Mutating a nanobody against a nuclear transport factor 2 family protein

The target is a bacterial nuclear transport factor 2 family protein, or possibly one domain of it.

Target sequence: MADHDATQLIDAYCAAWSEPDPGRRREILGGVWADGGTYTDPNVHAVGLDDLLAHIGSVVARRPGARVVRTSRVDVHHGLARFAWQVVQADGTALPEGLDLAEFTGDGRIRRIVGFFGPLAKA

Starting nanobody, numbered sequentially rather than by an antibody scheme: QVQLVESGGGLVQPGGSLRLSCAASGFIFRIFSMNWVRQPPGKGLEWVSDITGGKGRTTYADSVEGRFTIIRDNDKKMVYLQMTSLKTEDTAVYYCARGKLNVEGGSGRGNFDYEGQGTQVTVSS

Here is the predicted structure of the unmutated complex.
């Protein structure tokens, strides 16, 4: 997978988290999410598109007007990517940066997201 | 390496029809909104129509609604503009343009990052 393709998939994924309308969110995420793809962060594990959309919907409802923005390049190797992101609240306040790992299918869809919140702690 | 290549322009009489084509490459076509914009002689760019990613929801400028139809084919990575009932005011260079992904809350009316070289449409008796 070329680096620019991964970036496009990740930017559409972030746009889905930023989309307040459930129908449009489904269209956006459905265009990039693999059948049975999984999303995992410290709080939740979602399996498949419907499960993830339900989770995104609950998060969006708690933070009306917030956006998810990618804050780093998308680094890719062997169908795996890493990238950073932030929630930017409706008033412009940026929350602490998160880090995600993404895994892609051969046909250019996201089959797995693993996310961590906050900066890496020093040892 | 984004490429958008328009074709199908030409000379047509008022009331006639044309179908413009846009061949896209170098990006994941299915996830982007696609636009047609035009530049009439001696004027700036004017947005004509867009179609959102996926199956696509369409919107049109008031001046073309009911006469023009935007269509996308995600498998072939093509966008079309079917134009009917053409008027002399439709004379312009027509450009296919890719919409930006991160456009919150609406269609990207003129909100695009790449366009092709254009294809000339001339409507003249």

Every structure and binding outcome here comes from a computed prediction, not a measurement.

The first variant changes the binder's I to F at position 31 and L to A at position 101, and the pair appears highly detrimental to predicted binding. In the parent sequence, I31 rests against target Q8 and A12, and L101 against Q8 and D11 on the same target helix. The variant cannot be placed reliably on the target, so its contacts are unknown. Phenylalanine may crowd the helix, or alanine may be too short to reach it. The starting design remains the parent sequence.

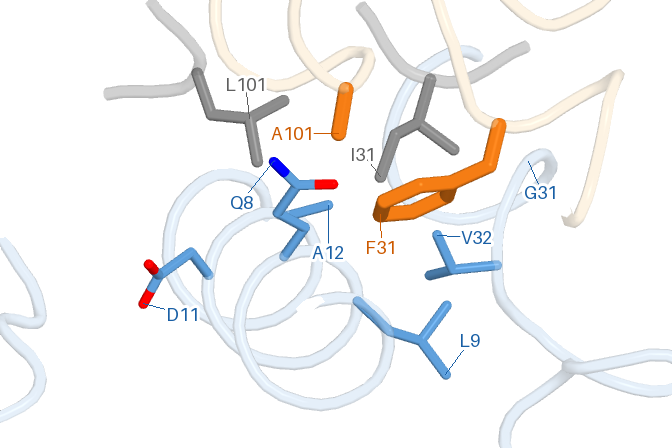
I to F at position 31 and L to A at position 101 near target Q8, D11 and A12, with old side chains gray, new ones orange and target residues blue. These views use one predicted model apiece and draw its polar contacts as dashes; a bond that most other predictions lack is treated as absent in the text.

If G to T at position 26 and G to S at position 105 are introduced, the prediction is impaired binding. Neither position makes a consistent contact with the target before or after, although binder L101 loses its packing against target Q8. Glycine permits backbone shapes that other residues resist, so an indirect effect on the loops is plausible, but the contacts do not settle the cause. Both glycines stay.

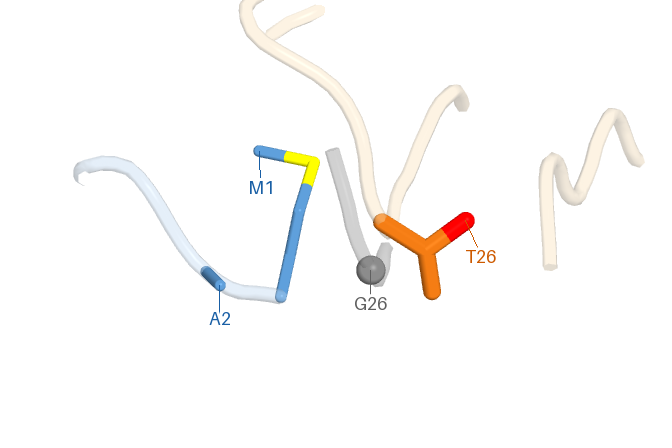
G to T at binder position 26, shown with target M1 and A2.

With G to A at position 26 and F to L at position 32 in place, predicted binding falls sharply. Binder F32 lies against target Q8 in the parent sequence, while G26 has no lasting partner. The variant has no dependable bound structure. Losing the flat ring beside the glutamine could matter, as could restricting the backbone at position 26. Neither mutation is kept.

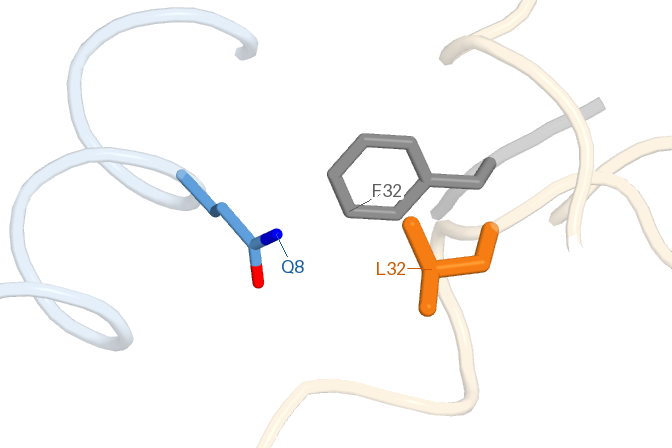
F to L at binder position 32, shown with target Q8.

Changing R to Y at position 57 and L to D at position 101 appears very harmful to modelled binding. In the parent sequence, R57 forms a salt bridge with target E27 and lies against target R24 despite their like charges, while L101 covers target Q8 and D11. No convincing placement emerges for the variant, which is dropped. Tyrosine cannot supply the salt bridge, and aspartate could bring a negative charge close to target D11, so either mutation might be responsible.

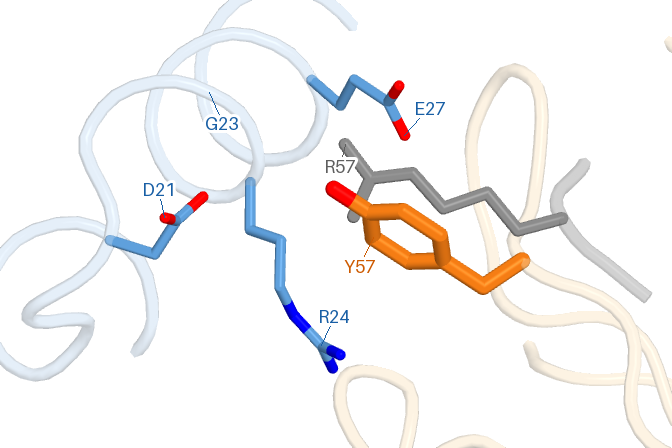
R to Y at binder position 57, shown with target D21, G23, R24 and E27.

If R to W at position 30 and G to F at position 105 are introduced, the computed verdict is severe impairment. Binder R30 hydrogen bonds to the backbone of target G31 and G108, even with the positive target R109 nearby, and G105 has no stable contact. How the variant would sit is unresolved. Tryptophan may be unable to reproduce arginine's hydrogen bonds, and a large ring at position 105 may disturb its loop. The parent sequence is unchanged.

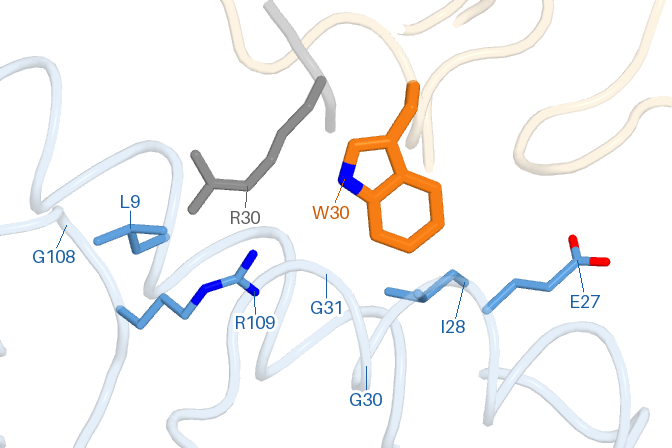
R to W at binder position 30, with target residues including G31, G108 and R109.

With K to F at position 55 and N to G at position 102 in place, predicted binding rises. Binder K55 has no regular partner, whereas F55 settles against target R26, E27, G30 and L49 and makes a backbone hydrogen bond to E27. Position 102 goes from no steady contact to grazing target A15, E19 and I28. New packing also appears between binder R30 and target R109, binder T52 and target E27, and binder L101 and target A12. A ring probably suits the flat helix surface left by target G30, and removing lysine may avoid repulsion from target R26, but the new glycine could share the credit. This variant becomes the parent sequence.

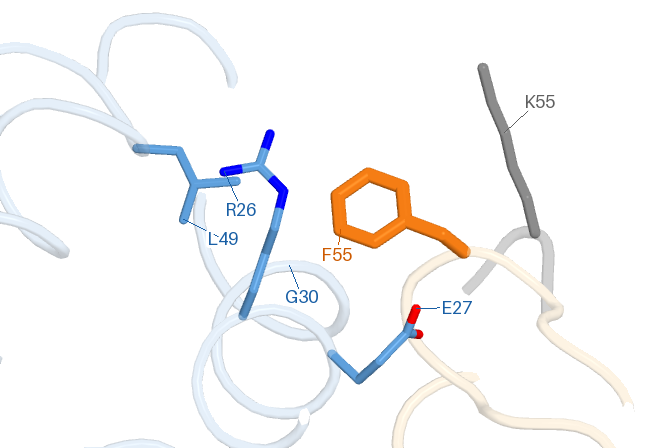
K to F at binder position 55 near target R26, E27, G30 and L49, with the old binder laid onto the new pose.

The combination of I to L at position 28 and L to D at position 101 appears detrimental to computed binding. Binder L28 keeps the backbone hydrogen bond to target Q8 and the packing on target L9, but loses isoleucine's contact with target D5. Binder D101 gives up leucine's contacts with target D11 and A12 and only brushes target R24, perhaps because the two aspartates repel. Binder R30 gains a hydrogen bond to the backbone of target D107, which apparently does not make up for the thinner coverage of the helix. The variant is set aside.

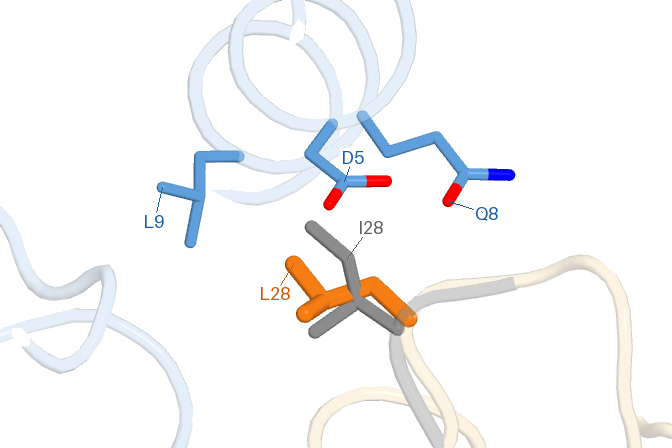
I to L at binder position 28, shown with target D5, Q8 and L9.

If R to K at position 30 and R to Q at position 57 are introduced, binding is expected to weaken. Binder K30 still lies against target R109, but it hydrogen bonds to the target backbone at D107 and G108 instead of G31 and G108. Binder Q57 hardly reaches target E27, where R57 packs, and binder L101 loses contact with target D11. The shorter side chains may fit less well, though their effects cannot be separated. Both arginines are retained.

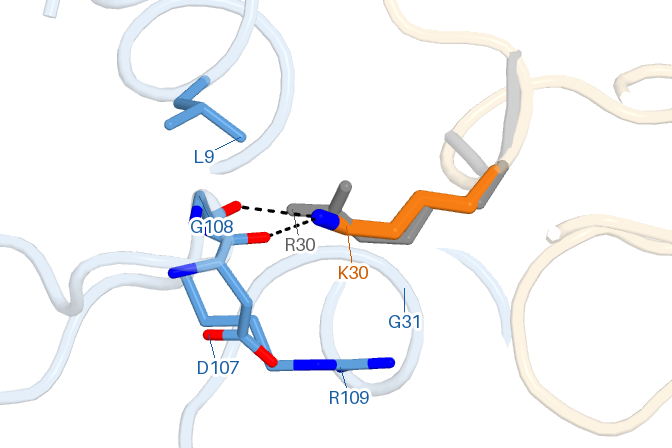
R to K at binder position 30, shown with target L9, G31, D107, G108 and R109.

With F to L at position 55 and G to E at position 102 in place, modelled binding falls. Binder L55 preserves the packing and backbone hydrogen bond with target E27 but no longer covers target R26, G30 or L49. Binder E102 now rests on target A15, while its neighbours L101 and E104 lose their packing on target D11 and R24, respectively. Leucine may be too small to replace the ring, and glutamate may displace its own loop. Neither is carried forward.

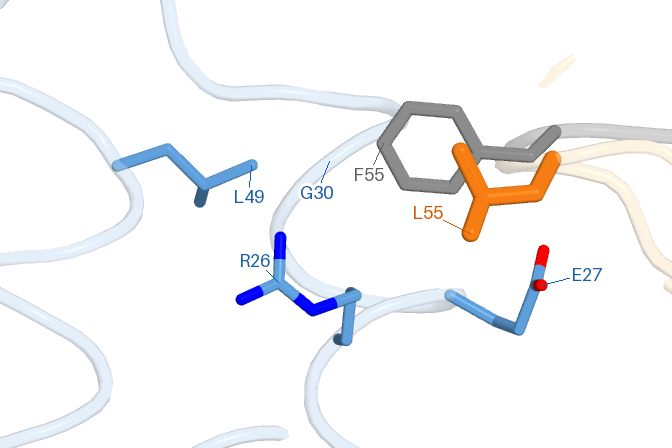
F to L at binder position 55, shown with target R26, E27, G30 and L49.

Mutating I to N at position 31 and F to H at position 55 appears strongly detrimental to predicted binding. In the parent sequence, I31 touches target Q8 and V32, and F55 spreads across the patch around target E27 and G30. The variant yields no trustworthy arrangement on the target and is discarded. Both mutations put a more polar group at a packing position, where it may lose water without gaining a hydrogen bond partner.

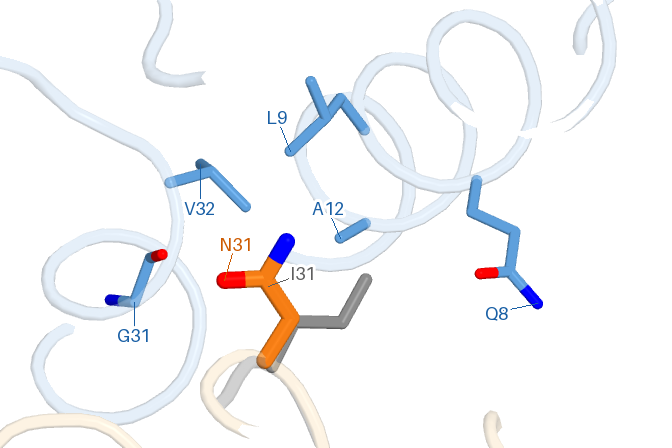
I to N at binder position 31 near target Q8, L9, A12, G31 and V32, with the variant laid onto the earlier design's pose.

If R to Y at position 57 is introduced alone, the predicted verdict is impairment. Arginine lies along target E27, whereas tyrosine only skims it. Elsewhere, binder I31 loses target V32, and binder F55 loses target G30 and L49. The loss can be assigned to this one mutation. A long, positive side chain plausibly suits the glutamate and helps seat the nearby residues in this parent sequence, so R57 stays.

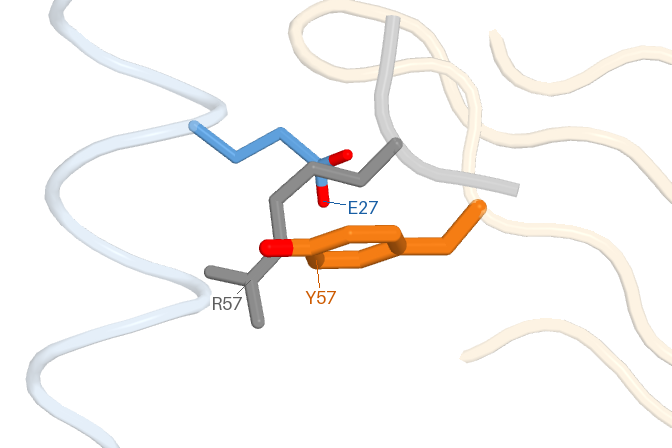
R to Y at binder position 57, shown with target E27.

With L to H at position 101 and G to W at position 102 in place, computed binding drops steeply. Binder H101 holds no consistent contact, while W102 takes over leucine's place on target D11 and A12 and also covers A15. Meanwhile, binder T52 loses its packing on target E27, and binder F55 comes away from target G30 and L49. The bulky tryptophan may gain one helix at the expense of the other, although the loss of leucine could matter as much. The variant is not kept.

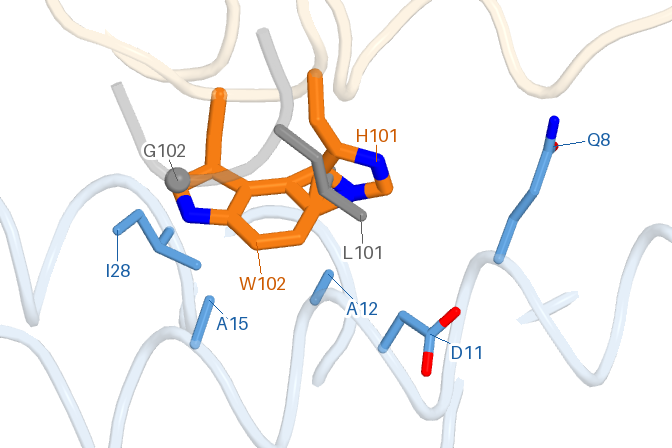
G to W at binder position 102 and L to H at position 101, shown with target Q8, D11, A12, A15 and I28.

Changing E to V at position 104 appears beneficial to predicted binding. Binder E104 forms a salt bridge with target R67 in the starting design, but in the current parent sequence it lies against target R24 and E27. Valine keeps those latter contacts and adds target I28, although binder I31 loses target V32. The likely gain is that a compact nonpolar group meets the target's isoleucine while a negative charge beside target E27 disappears. V104 joins the parent sequence.

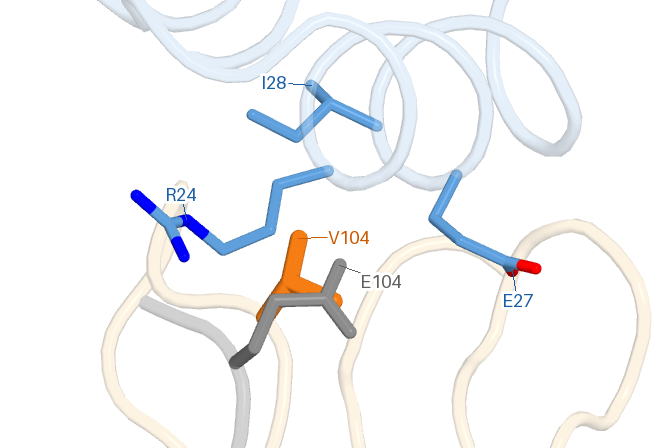
E to V at binder position 104, shown with target R24, E27 and I28.

If F to Y at position 32 and G to T at position 54 are introduced, the prediction is improved binding. Binder Y32 hydrogen bonds to target Q8, where phenylalanine simply packs. Binder G54 bonds to target E27 through its backbone alone. T54 retains a backbone hydrogen bond to that residue, bonds to the target backbone at E27 and G31, and nestles against target E27, G30 and G31. Binder I28 and L101 regain packing on target Q8, and binder G53 adds a backbone hydrogen bond to target E27. In exchange, binder I31, F55 and R57 lose packing on target G31, G30 and E27, respectively. Each new hydroxyl seems to find a partner, but neither mutation is tested alone. Both enter the parent sequence.

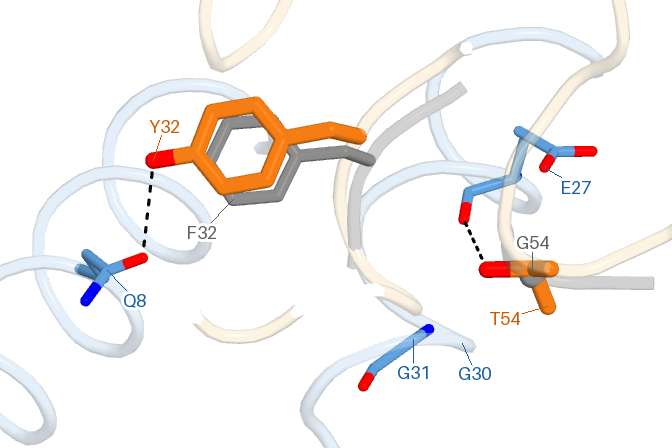
G to T at binder position 54 and F to Y at position 32, shown with target Q8, E27, G30 and G31.

With R to N at position 30 and F to D at position 55 in place, predicted binding falls a long way. In the parent sequence, R30 reaches the backbone of target G31 and G108 and rests on R109, while F55 lies against target R26 and E27. The variant's position on the target is too uncertain to read contacts from. Asparagine may lack the necessary reach, and aspartate would replace a broad ring with a negative charge near target E27. Neither mutation is adopted.

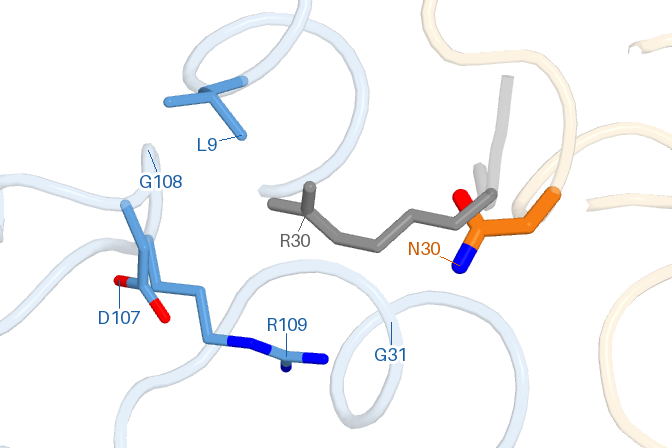
R to N at binder position 30, shown with target L9, G31, D107, G108 and R109.

The best design overall carries F to Y at position 32, G to T at position 54, K to F at position 55, N to G at position 102 and E to V at position 104. It is predicted to bind far better than the start, and its interface is modelled with confidence.

Final sequence: QVQLVESGGGLVQPGGSLRLSCAASGFIFRIYSMNWVRQPPGKGLEWVSDITGTFGRTTYADSVEGRFTIIRDNDKKMVYLQMTSLKTEDTAVYYCARGKLGVVGGSGRGNFDYEGQGTQVTVSS

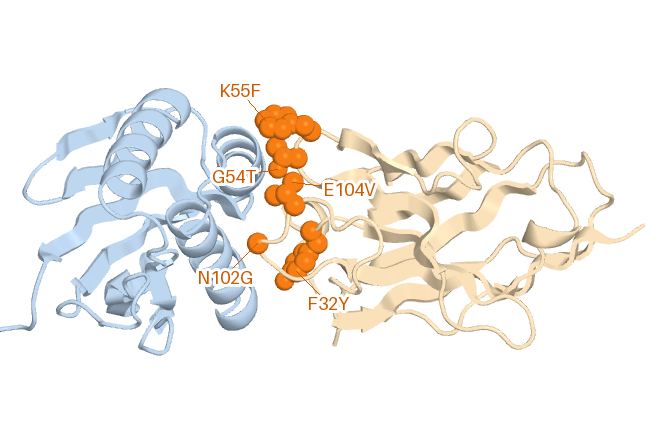
The whole final complex, with the target pale blue, the binder pale orange and the side chains that differ from the start as orange spheres.

The predictions favor a binder that covers both the target helix around Q8 and the one around E27. On the Q8 helix, they favor branched nonpolar side chains at binder positions 28, 31 and 101, here isoleucine, isoleucine and leucine, with a tyrosine at 32 to hydrogen bond to the glutamine. On the E27 helix, binder residues 52 to 55 supply hydrogen bonds, with a small hydroxyl-bearing threonine at 54 and a nonpolar ring at 55, while valine at 104 reaches target I28. Arginine is favored at binder position 30, where it bonds to the target backbone, and at 57, although its packing on target E27 is absent from the final model.

The predictions disfavor acidic binder residues near target D11 or E27, polar replacements at binder positions 31, 55 and 101, and added bulk at binder glycines 26, 102 and 105. Most of these preferences are inferred from paired mutations. Only valine over glutamate at 104 and arginine over tyrosine at 57 rest on single changes.